# Reshaping a nanobody against a dATP/dGTP diphosphohydrolase domain

The binder, a nanobody, covers a surface of helices and adjoining loops where methionines and aromatic residues lie beside polar and charged ones. This surface belongs to a dATP/dGTP diphosphohydrolase N-terminal domain-containing protein. All structures and binding outcomes here are computed estimates, and none has been measured.

Target sequence: MSTKTTDILDRIKNERDRQNSLHGSEMDSKNSPGDWVSMVGHYLMKDVRRNGVYPSKENYEDSLIKAAAVIVAALEHTEIMENRKELI

Starting nanobody: QVQLAESGGGLVQAGGSLRLSCAASGRTYFFGEGGWFRQAPGKERDFVAGISGFGSRTYYADSVKGRFTITRDNYKNTLYLQMDSLKPEDTAVYYCKGRLFSIEEFVREEVWGQGTLVTVSS

Predicted complex (target, then binder):
């Protein structure tokens, strides 16, 4: 595994650790697959969707790392699936 | 504290159209799943339409299929309900409901709007 790839994986791990330290991290066990997808998609699309504003390198990288960390969180919870009712 | 604000209600003649909007306050919150409900005088609040995160799936009560269209604009963080071919029985207070996420706090909230009145005259 390349040094660049290892560094990227470490950044994702650090962000996942940060997420676990937040007061809202307990909701992870209660999220539906739709909730996880909504969070990932938000990070991936927020800067691209803003009125033609080109993201800074820092904002773009931050969004990608956060999306990857949420994907890690989602994968950690695939065995604990709640039948969460959508708004229907 | 996140809030939802509906707009676009009013008085319209039967056969007419209205477009309802539901905007989330606070730039740190974004819509996941969302939907519209309605409550006619003396009746319970009923489901009208729902939309998944990113809009890949939409759902409609049988009474509005083919006439109403739910959409979302993730850029504006807004849900819409386009109501066509309106009937007097569509008269109700329409409520927006959403699952809203804070990216800064890593939390999810379920929120109702205050409601907007739609009156359809014959």
């Amino acid at each position: 595994m390349s040094t660049k790839t290892t560094d990227i994986l470490d950044r994702i791990k650090n962000e996942r650790d940060r997420q676990n330290s937040l007061h809202g991290s307990e909701m992870d066990s209660k999220n539906s697959p739709g909730d996880w997808v909504s969070m990932v998609g938000h990070y991936l699309m927020k800067d691209v969707r803003r009125n033609g504003v080109y993201p800074s390198k820092e904002n773009y990288e931050d969004s990608l790392i956060k999306a990857a960390a949420v994907i890690v969180a989602a994968l950690e919870h695939t065995e604990i699936m709640e039948n969460r009712k959508e708004l229907i | 504290q996140v809030q939802l604000a509906e707009s676009g209600g009013g008085l319209v003649q039967a056969g007419g159209s209205l477009r309802l909007s539901c905007a989330a306050s606070g730039r740190t919150y974004f819509f996941g799943e969302g939907g519209w409900f309605r409550q006619a005088p003396g009746k319970e609040r009923d489901f009208v339409a729902g939309i998944s995160g990113f809009g890949s799936r939409t759902y409609y009560a049988d009474s509005v299929k083919g006439r109403f269209t739910i959409t979302r604009d993730n850029y504006k963080n807004t849900l819409y309900l386009q109501m066509d071919s309106l009937k007097p029985e569509d008269t109700a207070v329409y409520y927006c409901k959403g699952r809203l996420f804070s990216i800064e706090e890593f939390v999810r909230e379920e929120v109702w709007g205050q409601g907007t009145l739609v009156t359809v005259s014959s």

Numbering is sequential along each chain and follows no antibody scheme. Each variant is made from and compared with the working design, the best so far.

## 1. F54H and K97W

What happens when the binder's F54 in CDR2, resting on target V37, S38, G41 and M45, becomes histidine, and K97 in CDR3, against target L87, becomes tryptophan?

Predicted binding is essentially unchanged, so the starting design stays. H54 only grazes V37 and W97 finds no steady partner, though CDR3 adds contacts elsewhere. Neither original side chain appears essential.

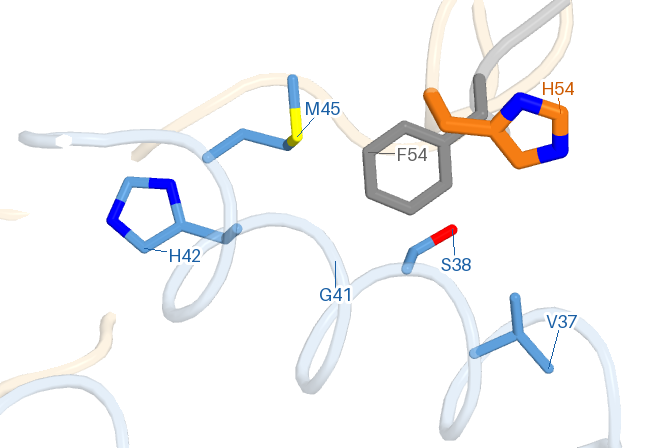
F54H near target V37, S38 and M45, with the old side chain gray, the new one orange and target residues blue. The close-ups each come from a single predicted structure, whose polar contacts are dashed; only those that persist from model to model count as bonds in the text.

## 2. F101R and R108Q

In CDR3, F101 lies against target D35 and M39, while R108 touches M27, hydrogen-bonds to N31 and forms a salt bridge with D35. How do arginine and glutamine compare?

The variant ranks lower and cannot be placed reliably on the target. A charge may suit the methionine surface poorly, though either substitution could be responsible.

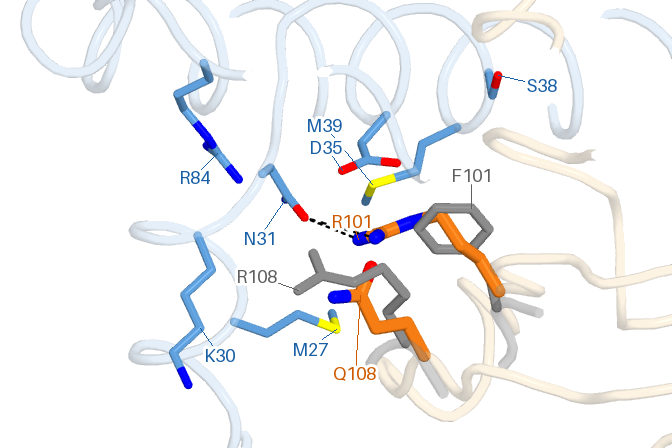
R108Q and F101R with target M27, N31, D35 and M39.

## 3. F54T and E105R

What if threonine replaces the F54 ring beside target V37 and M45, and arginine replaces CDR3's E105, which skims target L22?

The ranking is about the same, and neither substitution is kept. The pose is uncertain, but position 54 again seems not to need phenylalanine.

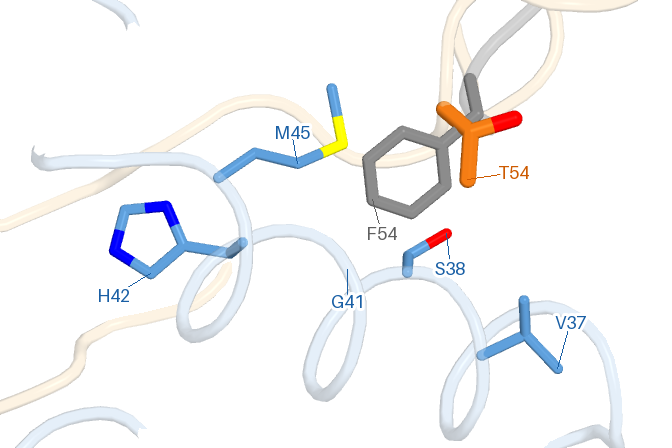
F54T beside target V37, S38, G41 and M45.

## 4. G34Y and E104F

G34 in CDR1 only brushes target L87, as E104 in CDR3 does target L22. What do aromatic rings do here?

They bring a predicted loss. With no dependable pose, contacts cannot explain it.

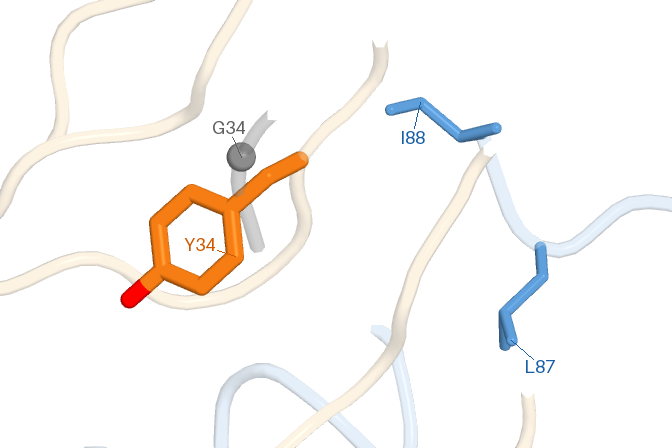
G34Y near target L87 and I88.

## 5. F30H and G34W

CDR1's F30 rests on target S38, M39 and H42. How does histidine fare there, with tryptophan replacing G34 near target L87?

Predicted binding is reduced, and the placement is unresolved. As in the previous variant, a large ring at 34 may be hard to accommodate.

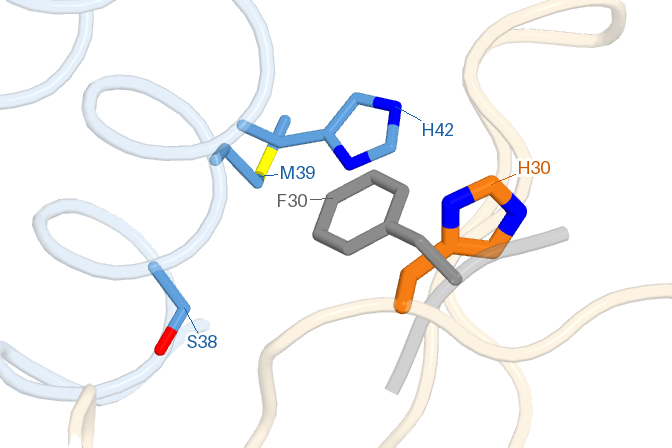
F30H with target S38, M39 and H42.

## 6. F54T and I103P

CDR3's I103 sits against target H42 and Y43, its backbone hydrogen-bonded to Y43. What follows from proline there, plus threonine for F54 on the target's V37 and M45 patch?

The result is a predicted gain, and this becomes the working design. P103 preserves those contacts, T54 touches only lightly, and binder F101 reaches target M27. Since F54T appeared in a neutral variant, proline stiffening the loop is a plausible, though not isolated, cause.

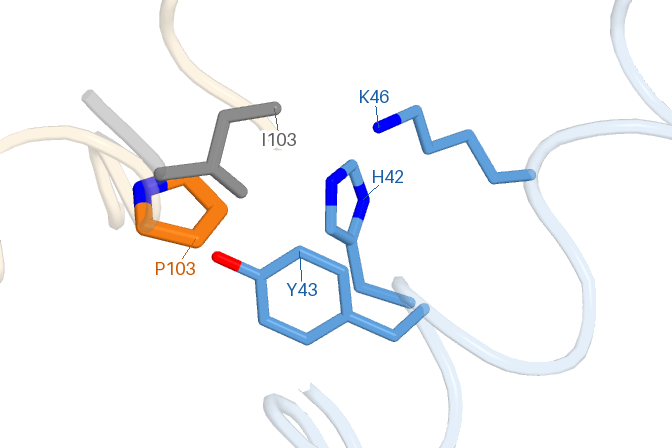
I103P beside target H42, Y43 and K46.

## 7. F30I and R99K

What if F30, on target S38, M39 and H42, becomes isoleucine, while CDR3's R99, salt-bridged to target D35 and touching L87, becomes lysine?

Predicted affinity is much lower, with no reliable pose. Lysine retains the charge, so arginine's broader hydrogen-bonding group may matter, although F30I could contribute.

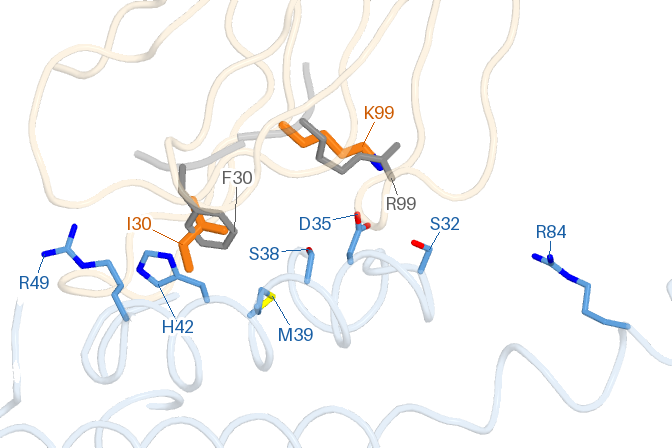
R99K and F30I with target D35, S38, M39 and H42.

## 8. F30S and K97F

How does the binder respond to serine for F30, against target S38, M39 and H42, and phenylalanine for K97, against target L87?

The calculation disfavors the pair. No trustworthy structure emerges to apportion the loss.

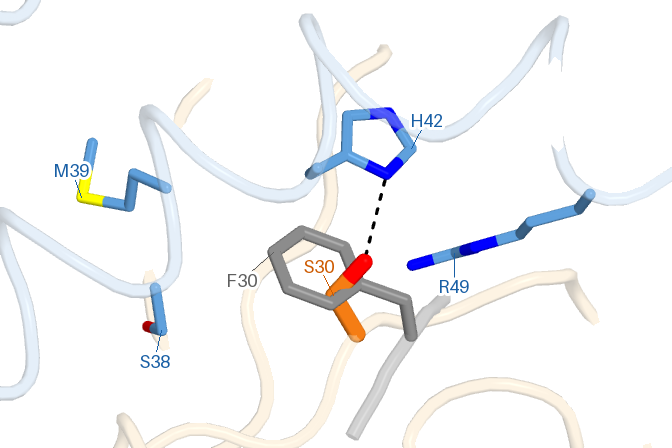
F30S near target S38, M39, H42 and R49.

## 9. K97R and F101Q

Binder K97 touches target L87, and F101 covers target M27, D35 and M39. What do arginine and glutamine, respectively, change?

The variant ranks far lower, and its contacts are uncertain. K97R is conservative, which casts more suspicion on a polar amide facing the methionines.

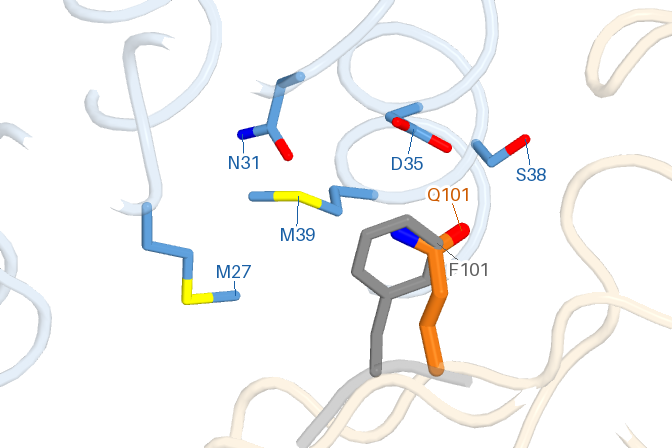
F101Q with target M27, D35 and M39.

## 10. P103G and F106L

In CDR3, P103 meets target H42 and Y43, while F106 nestles among target Q19, L22, M27, W36 and M39. How do glycine and leucine perform?

A large predicted loss follows, without a settled pose. Glycine may loosen the loop, and leucine may underfill the ring's site.

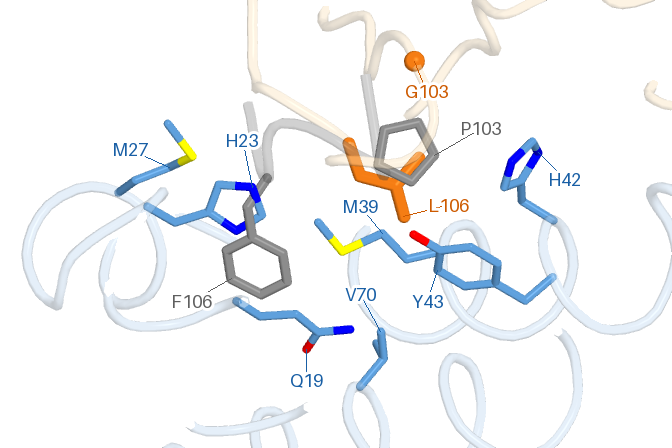
F106L and P103G with target Q19, M27, M39, H42 and Y43.

## 11. R99N and F101S

What happens when short polar residues replace R99, paired with target D35, and F101, lying over target M27, D35 and M39?

Predicted binding is sharply reduced. The arrangement is unclear, but removing both a salt bridge and hydrophobic packing is a likely cause.

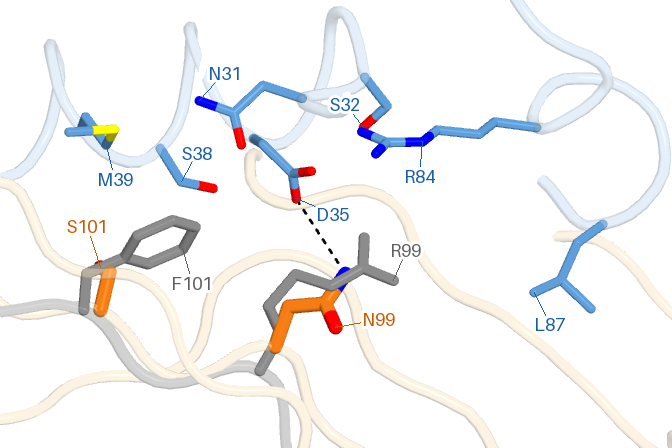
R99N and F101S near target N31, D35 and M39.

## 12. G32S, E33K and K97D

In CDR1, G32 grazes target S38, and E33 touches target L87 and I88 near the like-charged D35. What comes of serine at 32 and charge reversals at E33 and K97, another L87 contact?

The calculation strongly disfavors the trio and leaves its pose undetermined. Any relief of repulsion at 33 is apparently outweighed, perhaps because the loop needs glycine at 32.

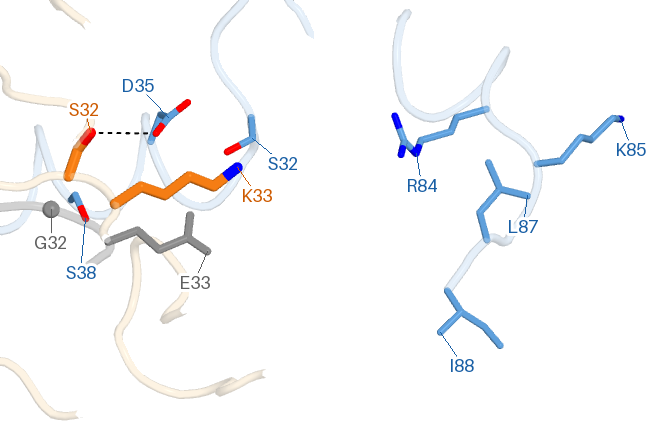
E33K and G32S with target D35, S38, L87 and I88.

## 13. E105R and F106I

What if arginine replaces E105, at the edge of target L22, and isoleucine replaces F106, against target L22, W36, M39 and their neighbors?

Predicted affinity is far lower, with no credible placement. E105R appeared earlier in a neutral variant, so the missing ring is the likelier cause.

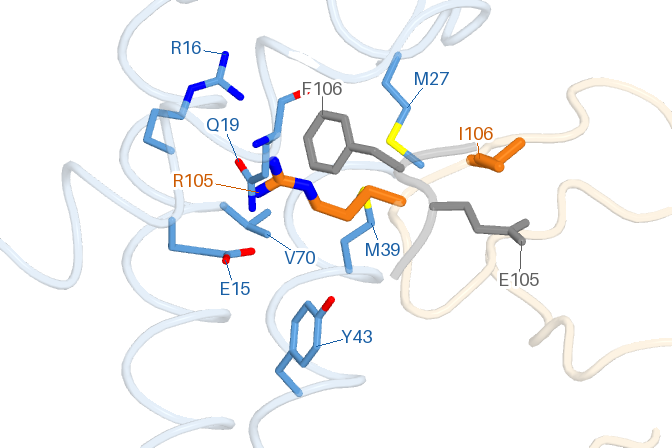
F106I and E105R laid onto the earlier design's pose, near target Q19, M27, M39 and V70.

## 14. Y29S, E33D and R108M

CDR1's Y29 has no steady contact, and E33 touches target L87 and I88. R108 meets target M27, K30 and N31 and salt-bridges D35. How do serine, aspartate and methionine compare?

The variant ranks higher and becomes the working design. In a shifted pose, M108 lies on target D35 and M39, D33 hydrogen-bonds to target S32, and S29 skims target H42 and R49. Binder F101 also reaches H42. The new fit may repay the lost salt bridge, but no single substitution can take credit.

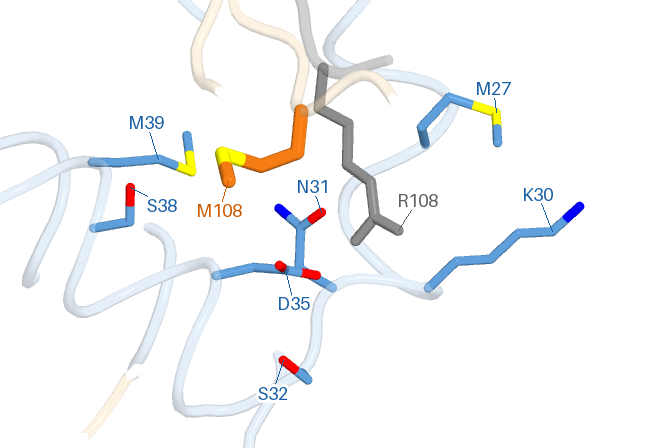
R108M among target M27, N31, D35 and M39.

## 15. F31Y and F106I

CDR1's F31 brushes target S38, while F106 now contacts target Q19, L22, S25, W36, M39 and V70. What do tyrosine and isoleucine bring?

Predicted binding is reduced. Y31 remains peripheral. I106 keeps Q19 and L22 and adds a backbone hydrogen bond to target H23, but loses the other partners, suggesting that the ring's reach matters.

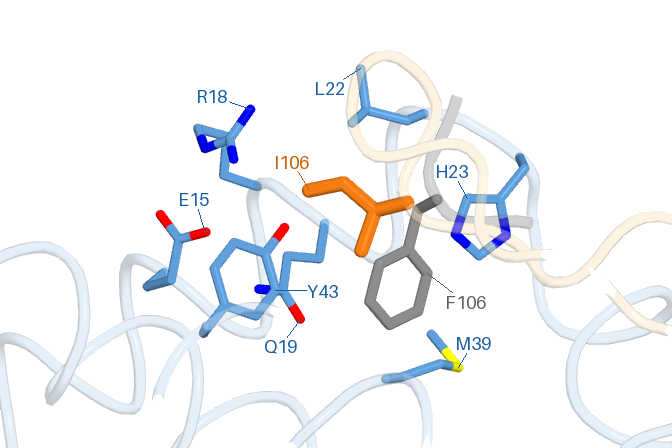
F106I with target Q19, L22, H23 and M39.

## 16. F30S and G34M

F30 now lies on target S38 and G41, with a backbone hydrogen bond to S38, and G34 has no lasting contact. What if they become serine and methionine?

The calculation favors the pair, and both enter the working design. S30 hydrogen-bonds to target H42, while M34 has no steady target partner. Binder D33 and R99 gain hydrogen bonds to target D35 and N31, respectively. F30S was part of a predicted loss earlier, so its effect may depend on the shifted pose or the accompanying substitution.

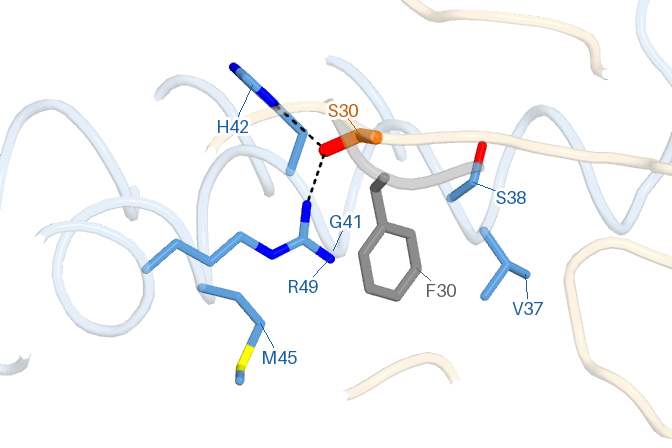
F30S beside target S38, G41 and H42.

## 17. S30D and Y59F

What results when aspartate replaces S30, bonded to target H42, and CDR2's Y59, against target E86, loses its hydroxyl?

This variant ranks lower. D30 retains the H42 bond, F59 moves to target L87, and binder G32 loses its backbone hydrogen bond to target S38. A disturbed CDR1 may explain the loss.

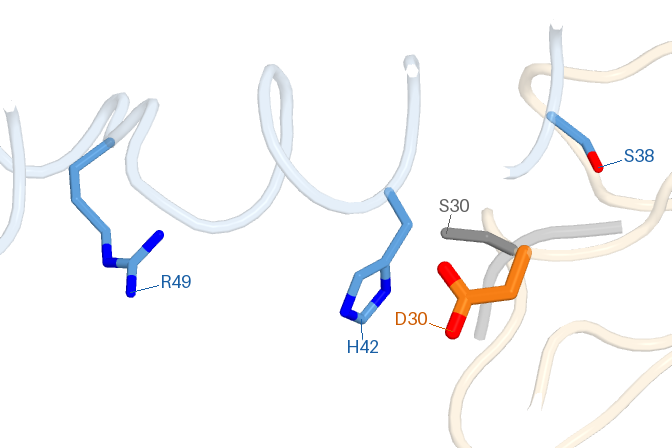
S30D near target S38, H42 and R49.

## 18. F101L and E104W

F101 spans target M39, H42 and Y43, whereas E104 hardly reaches target L22. How do leucine and tryptophan fare?

The predicted loss is large. The pose shifts, L101 misses Y43, and W104 finds no stable contact. Binder P103 leaves H42, and F106 leaves target W36. Hydrophobicity alone may be insufficient at 101, though E104W could share responsibility.

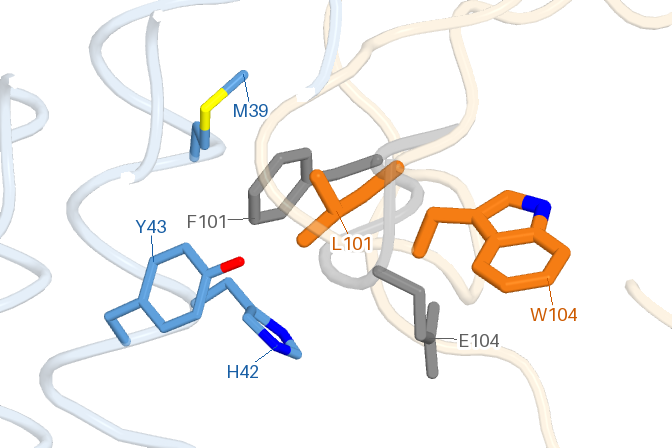
F101L and E104W with target M39, H42 and Y43.

## What does this target want from a binder?

The best design is variant 16, carrying Y29S, F30S, E33D, G34M, F54T, I103P and R108M. It ranks far higher than the start, and its interface is predicted with moderate confidence.

Final sequence: QVQLAESGGGLVQAGGSLRLSCAASGRTSSFGDMGWFRQAPGKERDFVAGISGTGSRTYYADSVKGRFTITRDNYKNTLYLQMDSLKPEDTAVYYCKGRLFSPEEFVMEEVWGQGTLVTVSS

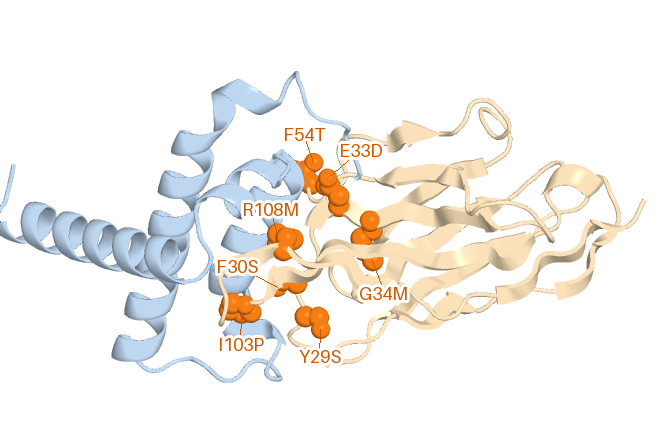
The final complex, with the target pale blue, the binder pale orange and side chains that differ from the start as orange spheres.

The predictions favor an interface carried by CDR3. Phenylalanine at 101 covers target M39, H42 and Y43, and another at 106 reaches target L22, W36, M39 and V70. Arginine at 99 pairs with target D35, proline at 103 meets H42, and methionine at 108 adds packing on M39. In CDR1, they favor small residues that make hydrogen bonds in the final pose: S30 to target H42, the G32 backbone to target S38, and D33 to target S32. Binder position 54 needs no ring.

Because substitutions came in groups, the cautions are inferences. The calculation disfavors every variant that replaces binder R99, F101 or F106, and every one that puts an aromatic ring at 34 or 104.